Scientist: The target is a glutaredoxin family protein from Actinomycetota, with this sequence: MSLVLFSRPGCHLCDDARVILDRLGEPYEEVDITVDDALHAAYLERIPVVALDGKELFELFVDEPALRGRLDRVNRR

The starting antibody Fv, numbered sequentially along each chain, is: VH: QITLKESGPTLVKPTQTLTLTCTFSGFSADSIGMRVSWIRQPPGKALEWLALIFVSDRTRNNPSLKSRLTVTKDTSKNQVVLTMTNMDPVDTATYYCARMTWDGTLDYWGQGTLVTVSS VL: DIQMTQSPSSLSTSVGDRVTITCRASQGINYDVAWYQQKPGKAPKLLIYEADYLQSGVASRFSGSGSGTDFTFTISSLQPEDVATYFCQQRFTRPYTFGQGTKLEIK

This is the structural model for those sequences.
């Protein structure tokens, strides 16, 4: 299971997404999009982006119950 | 009960702009994680995803159609509107709107409307 | 873009038979496939999501399996009302793409 938050410094919506991910308790990687021009171009207007195993699940706003349900289904497999 | 219905012209001339309206009920356009999507099916061919609109009014379009597509929504009327510019006979298809779950599944579909592009 | 290649293109079999339809993705998509049934002149209807989850209200004779690139849709015992075209859809990444369909008929 690979849970990733695409974000940047100074992003208020990214802070909200981080709170949700921390509450869920699953390990995740945070990727700062400002460290790479390709990431910046791909994600700047879309962050925060939460991805699971390479699938982008949420943009801008994270639905906590839906993310929990998806994580539960992955864990059952 | 969730329903969606497409309305708009059934005949469009080449180069004209198509405008289709999706009117839906049984769910709110403001629900987080809910999306409305447009899909088309040329006669006898595969379905093609066109676009979606998020609760935030942001949109994502199929890149194969570039900037030809605009999707807007009117939450007070439970309507989503597709605008497609520079229509061509190859765009002849049945156009559907559908509810899209947060993970990209199309769980409820409208009945579809056939749009013919012809002189 | 991810191509979804469906097999067979058409299938004719008898009531009570087991039906198997396959779908192959051009890259790994984990479990992110859905299956739809489309009867002539009608919109598609969702049957299976996330490879193997049955949509609410769908008969239990329908099932799905697979992960990665290879996915299978099964009707355990074909009924007369199952005459339709069946499509797979990847929901892994935009643009979302569909298989070309499998037309199912009864002998």
């Amino acid at each position: 299971m690979s849970l990733v938050l695409f974000s940047r410094p100074g992003c208020h919506l990214c802070d909200d997404a981080r709170v949700i991910l921390d509450r869920l308790g699953e390990p995740y990687e945070e990727v700062d999009i400002t460290v790479d021009d390709a990431l910046h171009a791909a994600y700047l207007e879309r962050i925060p982006v939460v991805a699971l195993d390479g699938k982008e699940l949420f943009e801008l706003f994270v639905d906590e119950p839906a993310l929990r349900g998806r994580l539960d289904r992955v864990n059952r497999r | 009960q969730i329903t969606l219905k497409e309305s708009g012209p059934t005949l469009v001339k080449p180069t004209q702009t198509l405008t289709l309206t999706c009117t839906f009920s049984g769910f709110s356009a403001d629900s987080i994680g809910m999306r409305v999507s447009w899909i088309r099916q040329p006669p006898g061919k595969a379905l093609e995803w066109l676009a979606l609109i998020f609760v935030s009014d942001r949109t994502r379009n199929n890149p194969s159609l570039k900037s030809r597509l605009t999707v807007t929504k009117d939450t007070s009327k439970n309507q989503v509107v597709l605008t497609m510019t520079n229509m061509d006979p190859v765009d002849t298809a049945t156009y559907y709107c559908a509810r899209m779950t947060w993970d990209g599944t199309l769980d409820y579909w409208g009945q579809g409307t056939l749009v013919t592009v012809s002189s | 873009d991810i191509q979804m290649t469906q097999s067979p293109s058409s299938l004719s079999t008898s009531v009570g038979d087991r039906v198997t339809i396959t779908c192959r993705a051009s890259q790994g998509i984990n479990y992110d496939v859905a299956w739809y049934q489309q009867k002539p002149g009608k919109a598609p209807k969702l049957l299976i999501y996330e490879a193997d989850y049955l949509q609410s209200g769908v008969a239990s004779r329908f099932s799905g399996s697979g992960s990665g690139t290879d996915f299978t849709f099964t009707i355990s015992s074909l009924q007369p009302e199952d005459v339709a075209t069946y499509f797979c859809q990847q929901r892994f990444t935009r643009p979302y793409t569909f298989g070309q369909g499998t037309k199912l008929e009864i002998k």

Colleague: Every structure and outcome here is what a structure prediction model expects, not a measurement, and real binding may differ.

Scientist: If the first trial introduces VL p.Glu50Trp, what happens to binding?

Colleague: Predicted binding decreases. VL Glu50, in CDR-L2, lies against target Arg70 and forms salt bridges with target Arg73 and Arg77. The variant cannot be placed reliably, so its contacts are unknown, but a bulky neutral ring probably suits this arginine cluster less than an acid does. The starting design remains the current lead.

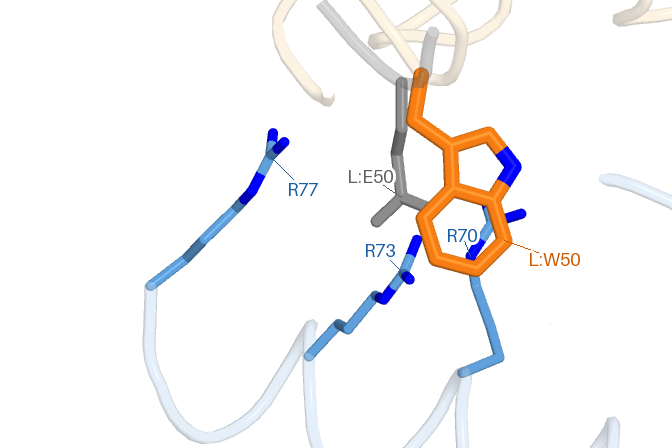
VL p.Glu50Trp beside target Arg70, Arg73 and Arg77, with the old side chain gray, the new one orange and target residues blue. Throughout, dashed lines are the polar contacts of just the one model drawn; the description keeps to bonds found in a majority of the models.

Scientist: Does VH p.Arg60Asn with VL p.Tyr31Ile represent an improvement?

Colleague: No, predicted binding is about the same, so neither is kept. In CDR-H2, VH Arg60 pairs with target Glu59 but sits near the like charge of target Arg46. Asparagine makes no lasting contact, and VH Arg58 takes over both the pairing and the clash. In CDR-L1, the isoleucine rests on target Arg70 and Arg73, whereas tyrosine meets Arg77. These exchanges may cancel out.

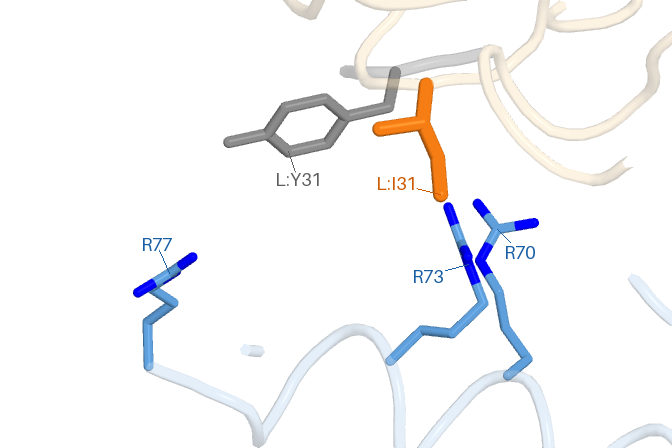
VL p.Tyr31Ile with target Arg70, Arg73 and Arg77.

Scientist: How would you characterise VH p.Arg58Ser together with VL p.Phe92Asn?

Colleague: Unfavourable: modelled binding suffers. VH Arg58 hydrogen-bonds to the backbone of target Glu45 and touches target Leu60, while VL Phe92, in CDR-L3, covers target Gly54 and Lys55. No dependable arrangement emerges for the variant. Two smaller polar side chains may give up too much contact, though neither can be blamed alone.

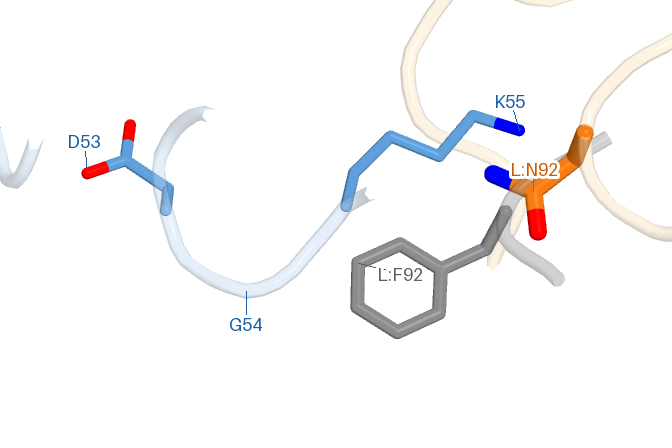
VL p.Phe92Asn with target Asp53, Gly54 and Lys55.

Scientist: Would I regret ordering VL p.Asp32Thr plus VL p.Asp52Ser?

Colleague: Probably; binding is expected to get worse. VL Asp32 in CDR-L1 forms a salt bridge with target Arg70, as VL Asp52 in CDR-L2 does with target Arg77. How the variant sits is uncertain, but removing two acids plausibly weakens attraction to this basic surface.

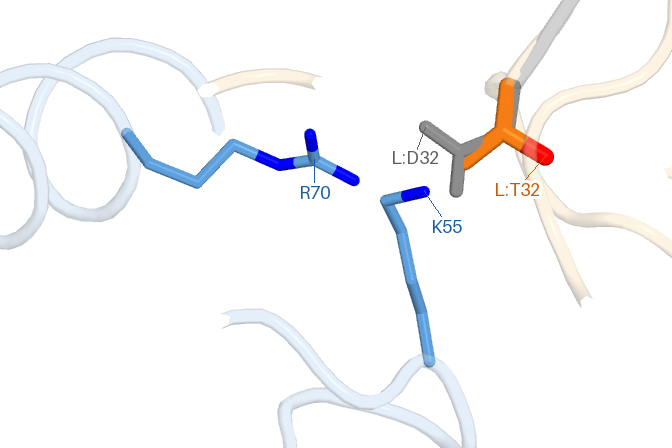
VL p.Asp32Thr, overlaid on the earlier design's pose, with target Lys55 and Arg70.

Scientist: Would VH p.Arg60Tyr outcompete the current lead?

Colleague: Yes, plausibly, and by a large predicted margin. Tyrosine gives up the salt bridge to target Glu59, but lies against that residue and hydrogen-bonds to both it and target Arg46. A neutral polar group probably fits this mixed-charge patch better than a positive one. Nearby, VL Arg94 switches its salt bridge from target Glu59 to Glu56. This becomes the current lead.

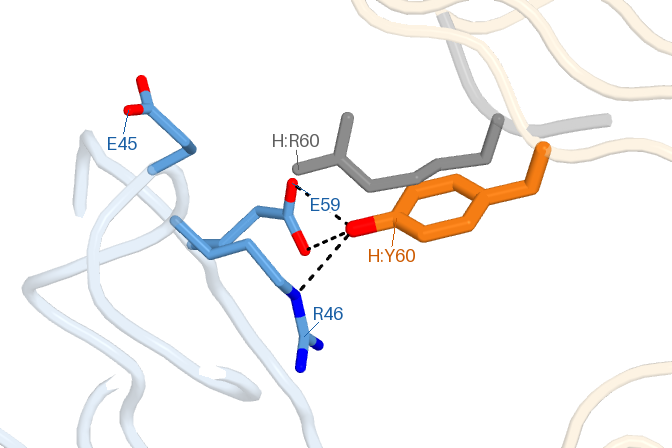
VH p.Arg60Tyr with target Glu45, Arg46 and Glu59.

Scientist: What happens to binding with VH p.Phe54Tyr and VL p.Phe92Glu?

Colleague: It falls sharply in the prediction. Either ring at VH 54, in CDR-H2, rests against target Glu59. VL Glu92, however, only grazes target Lys55, where phenylalanine covers both Gly54 and Lys55. VH Tyr60 also stops leaning on target Glu59. Lost packing is a likely cause, but the two mutations' effects cannot be separated.

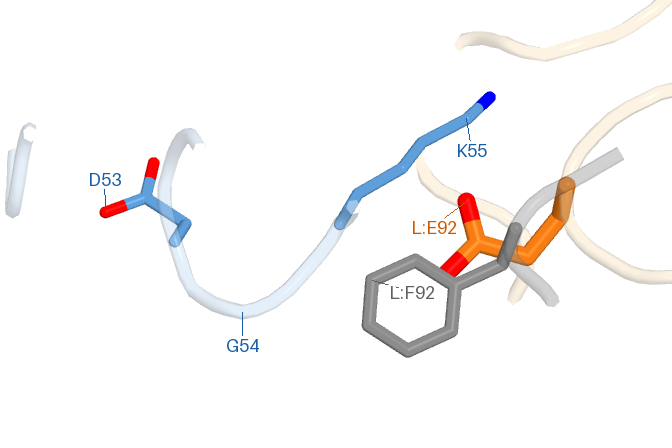
VL p.Phe92Glu with target Asp53, Gly54 and Lys55.

Scientist: Is VL p.Arg91Glu an improvement?

Colleague: Yes, a predicted improvement, and it joins the current lead. This CDR-L3 position keeps its backbone hydrogen bond to target Lys55 and no longer holds a positive charge near target Arg70. VL Asp32 gains a salt bridge to target Lys55, although VL Glu50 loses one to target Arg77. The acid probably complements its basic surroundings, even without a salt bridge of its own.

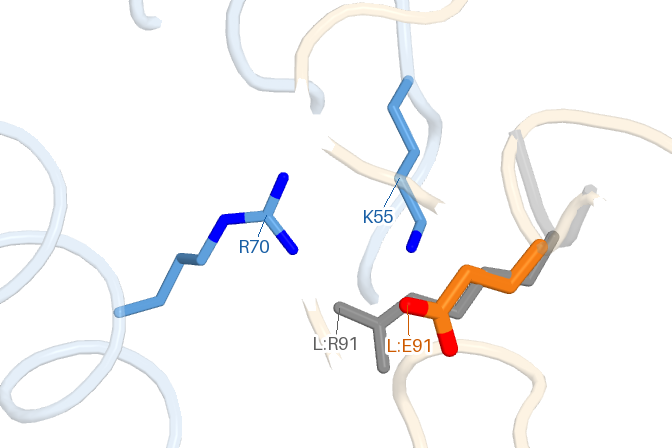
VL p.Arg91Glu with target Lys55 and Arg70.

Scientist: Characterise the effect of VH p.Arg35Trp with VL p.Arg94Ile.

Colleague: Unfavourable: computed binding weakens. VH Arg35, in CDR-H1, hydrogen-bonds to the backbone of target Leu57, and VL Arg94, in CDR-L3, pairs with target Glu56. Neither replacement holds a contact. Those losses seem to outweigh removing a positive charge near target Arg46 and gaining some packing elsewhere.

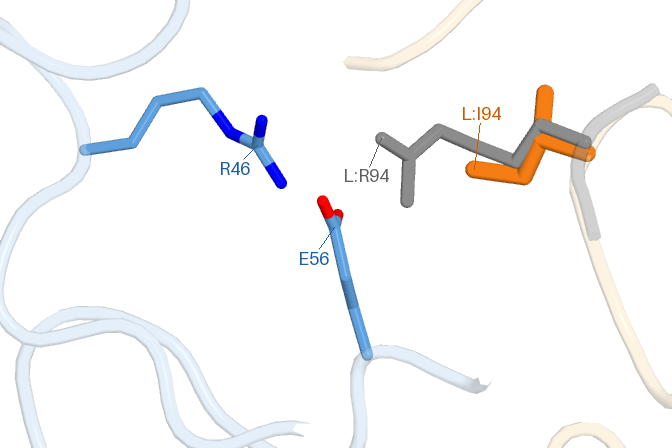
VL p.Arg94Ile with target Arg46 and Glu56.

Scientist: Is VH p.Gly33Ser something I'd regret ordering?

Colleague: Not really; predicted binding is essentially unchanged. The CDR-H1 glycine has no stable contact, and serine only brushes target Asp63, apparently too lightly to matter. The current lead keeps glycine.

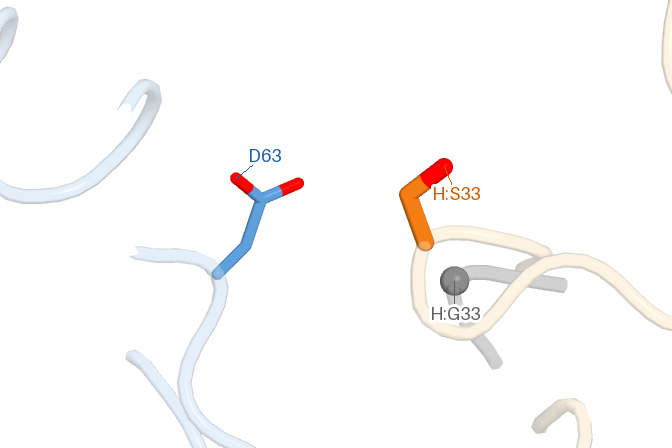
VH p.Gly33Ser with target Asp63.

Scientist: Would VH p.Tyr60Arg beat the current lead for the target?

Colleague: No, it is predicted to lose. Arginine regains its salt bridge with target Glu59, but sacrifices tyrosine's hydrogen bonds and packing, and again puts a positive charge beside target Arg46. This suggests that a salt bridge can be a poor bargain when a like charge sits next to its partner.

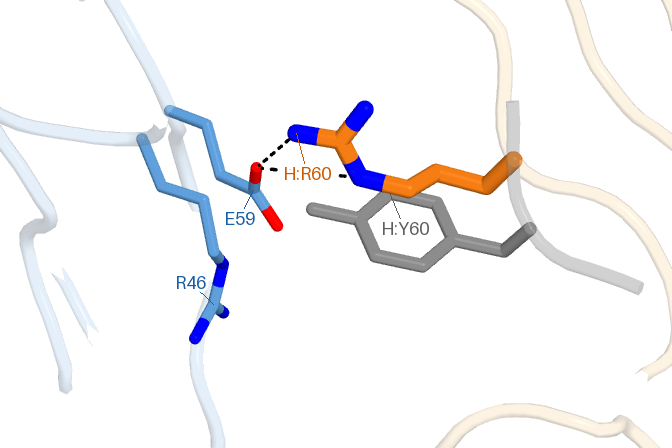
VH p.Tyr60Arg with target Arg46 and Glu59.

Scientist: Suppose I introduce VL p.Glu91Tyr. What happens?

Colleague: Modelled binding decreases. The backbone hydrogen bond to target Lys55 survives, and VL Glu50 even recovers its salt bridge to target Arg77, so direct contacts don't explain the drop. With glutamate ahead of both arginine and tyrosine, I infer that negative charge itself helps here.

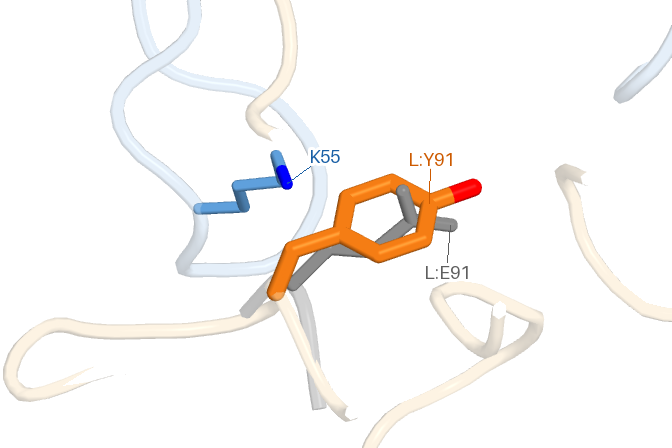
VL p.Glu91Tyr with target Lys55.

Scientist: Does VH p.Tyr60Ile with VL p.Asn30Arg improve binding?

Colleague: No, it is a predicted regression. In CDR-L1, asparagine's hydrogen bond to the backbone of target Asp53 gives way to a salt bridge and packing with that residue. Meanwhile, VH Ile60 loses touch with target Arg46 and Glu59, and VL Phe92 comes off target Gly54. Either mutation could be responsible.

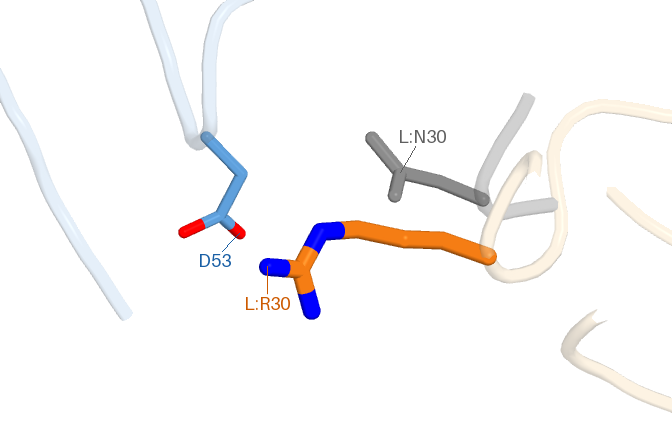
VL p.Asn30Arg with target Asp53.

Scientist: How would you describe the effect of VH p.Ser56Gly?

Colleague: Neutral: expected binding is about the same. This CDR-H2 serine only skims target Leu60, and glycine makes no lasting contact, so there seems little to lose. Serine stays.

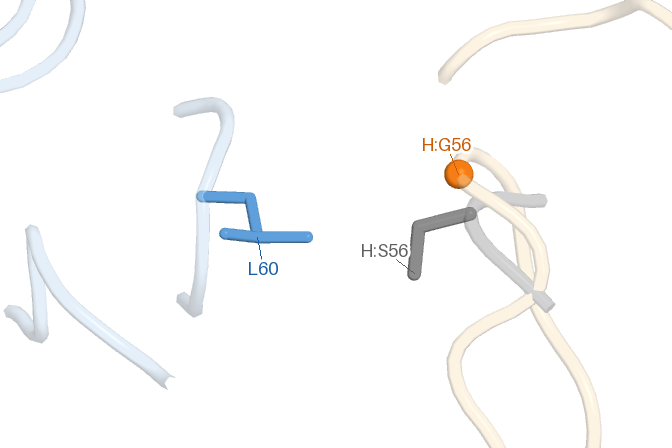
VH p.Ser56Gly with target Leu60.

Scientist: Would I regret ordering VH p.Val55Tyr with VH p.Asp103Glu?

Colleague: Not really; computed binding hardly moves. VH Tyr55 reaches target Phe61, where valine has no regular contact. In CDR-H3, VH Glu103 keeps the backbone hydrogen bond to target Lys55 and adds a salt bridge to target Arg73. It is unclear why the extra contacts bring no benefit, and neither mutation is carried forward.

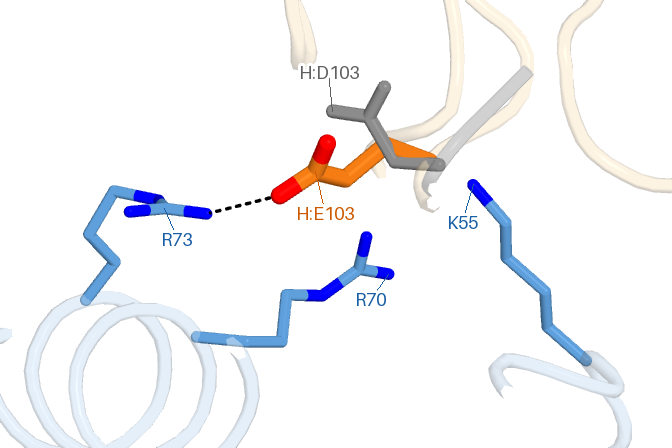
VH p.Asp103Glu with target Lys55, Arg70 and Arg73.

Scientist: Would VH p.Met34Phe plus VH p.Trp102Pro outcompete the current lead?

Colleague: Yes, the prediction says it plausibly would, and both are kept. In CDR-H3, tryptophan touches target Leu57, Phe58, Ala66 and Arg70, while proline retains only Phe58 and Ala66. Neither residue at VH 34, in CDR-H1, steadily contacts the target. Elsewhere, VH Ile32 settles against target Asp63, VL Tyr49 meets target Arg73, and VL Tyr53 hydrogen-bonds to that arginine's backbone. The loops may seat better overall, but the credit belongs to the pair.

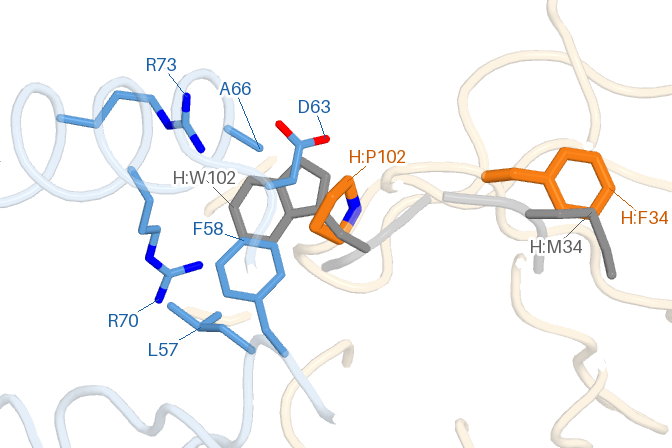
VH p.Trp102Pro and VH p.Met34Phe with target Leu57, Phe58, Asp63, Ala66, Arg70 and Arg73.

Scientist: What happens to binding if VH p.Tyr60Asn goes in?

Colleague: It stays roughly put in the prediction, and tyrosine is retained. Asparagine loses the contacts with target Arg46 and Glu59, while VH Arg58 gains packing against target Leu60 and VL Arg94 pairs with target Glu56, perhaps compensating. In this background, avoiding positive charge at VH 60 may matter more than having the ring.

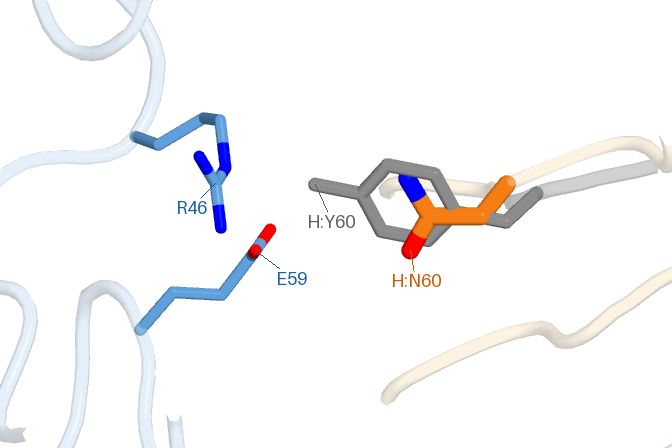
VH p.Tyr60Asn with target Arg46 and Glu59.

Scientist: Does VL p.Tyr31Phe represent an improvement?

Colleague: No; modelled binding is neither better nor worse, so the current lead stands. Phenylalanine keeps the contact with target Arg77 and adds target Arg70 and Val74, while VL Tyr53 slips off Arg77. The hydroxyl at VL 31 appears dispensable.

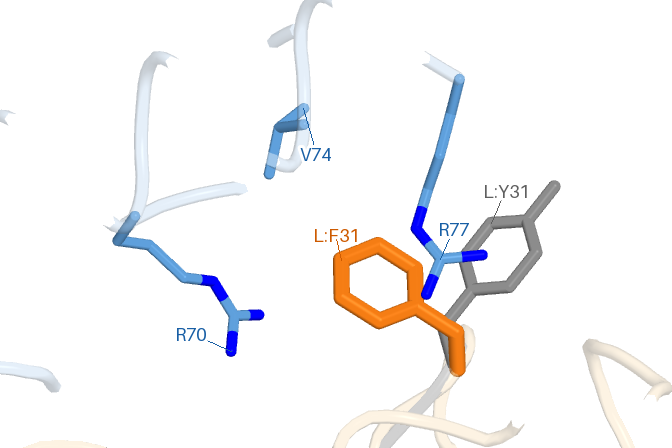
VL p.Tyr31Phe with target Arg70, Val74 and Arg77.

Scientist: Characterise VH p.Arg35Tyr combined with VL p.Tyr53His.

Colleague: Strongly unfavourable: predicted binding suffers badly. VH Tyr35 lacks arginine's hydrogen bond to the backbone of target Leu57 and scarcely reaches target Phe58. In CDR-L2, VL His53 still rests on target Arg73, but loses the bond to its backbone and the contact with target Arg77. VH Tyr60 also disengages from target Arg46 and Glu59. Loosening several sites at once could explain the size of the drop.

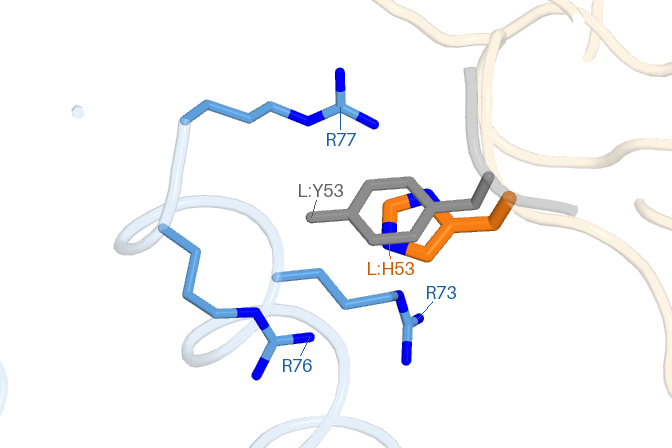
VL p.Tyr53His with target Arg73, Arg76 and Arg77.

Scientist: Which design comes out best overall?

Colleague: The one carrying VH p.Met34Phe, VH p.Arg60Tyr, VH p.Trp102Pro and VL p.Arg91Glu. It is predicted to bind far better than the start, with a confidently modelled interface.

Its sequence is: VH: QITLKESGPTLVKPTQTLTLTCTFSGFSADSIGFRVSWIRQPPGKALEWLALIFVSDRTYNNPSLKSRLTVTKDTSKNQVVLTMTNMDPVDTATYYCARMTPDGTLDYWGQGTLVTVSS VL: DIQMTQSPSSLSTSVGDRVTITCRASQGINYDVAWYQQKPGKAPKLLIYEADYLQSGVASRFSGSGSGTDFTFTISSLQPEDVATYFCQQEFTRPYTFGQGTKLEIK

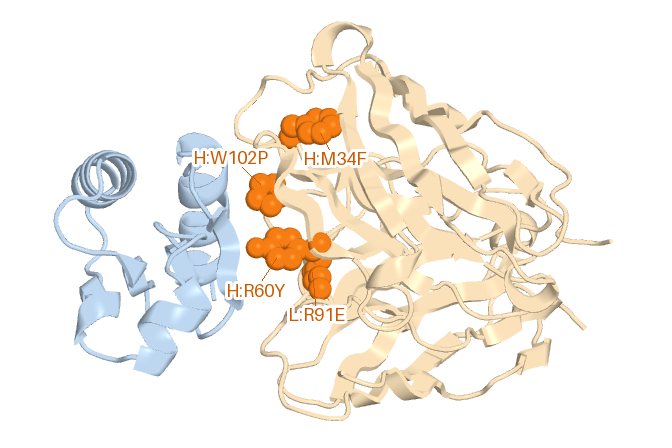
The whole final complex, with the target pale blue, the binder pale orange and side chains that differ from the start as orange spheres.

Scientist: So what does this target want from a binder?

Colleague: The predictions favour acids facing target Lys55, Arg70, Arg73 and Arg77. VL Asp32, Glu50 and Asp52 and VH Asp103 supply the salt bridges, and VL Glu91 adds negative charge nearby. Aromatic residues pack around them: VL Phe92 against target Gly54 and Lys55, and VL Tyr31, Tyr49 and Tyr53 against the target arginines, with phenylalanine equally acceptable at VL 31.

Beside target Arg46 and Glu59, they favour a neutral polar residue at VH 60, either tyrosine or, in the final background, asparagine. VH Phe54 and Arg58 also engage target Glu59, and VH Arg35 reaches the backbone of target Leu57. A compact proline at VH 102 suits target Phe58 and Ala66, at least alongside VH Phe34.

They disfavour arginine at VH 60 or VL 91, and stripping acids from VL. Replacing VH Arg35, VH Arg58, VL Tyr53 or VL Phe92 also looks risky, though that evidence comes only from paired mutations. Light contacts at VH 33 and VH 56 make little predicted difference, so matching charge and preserving the central packing come first.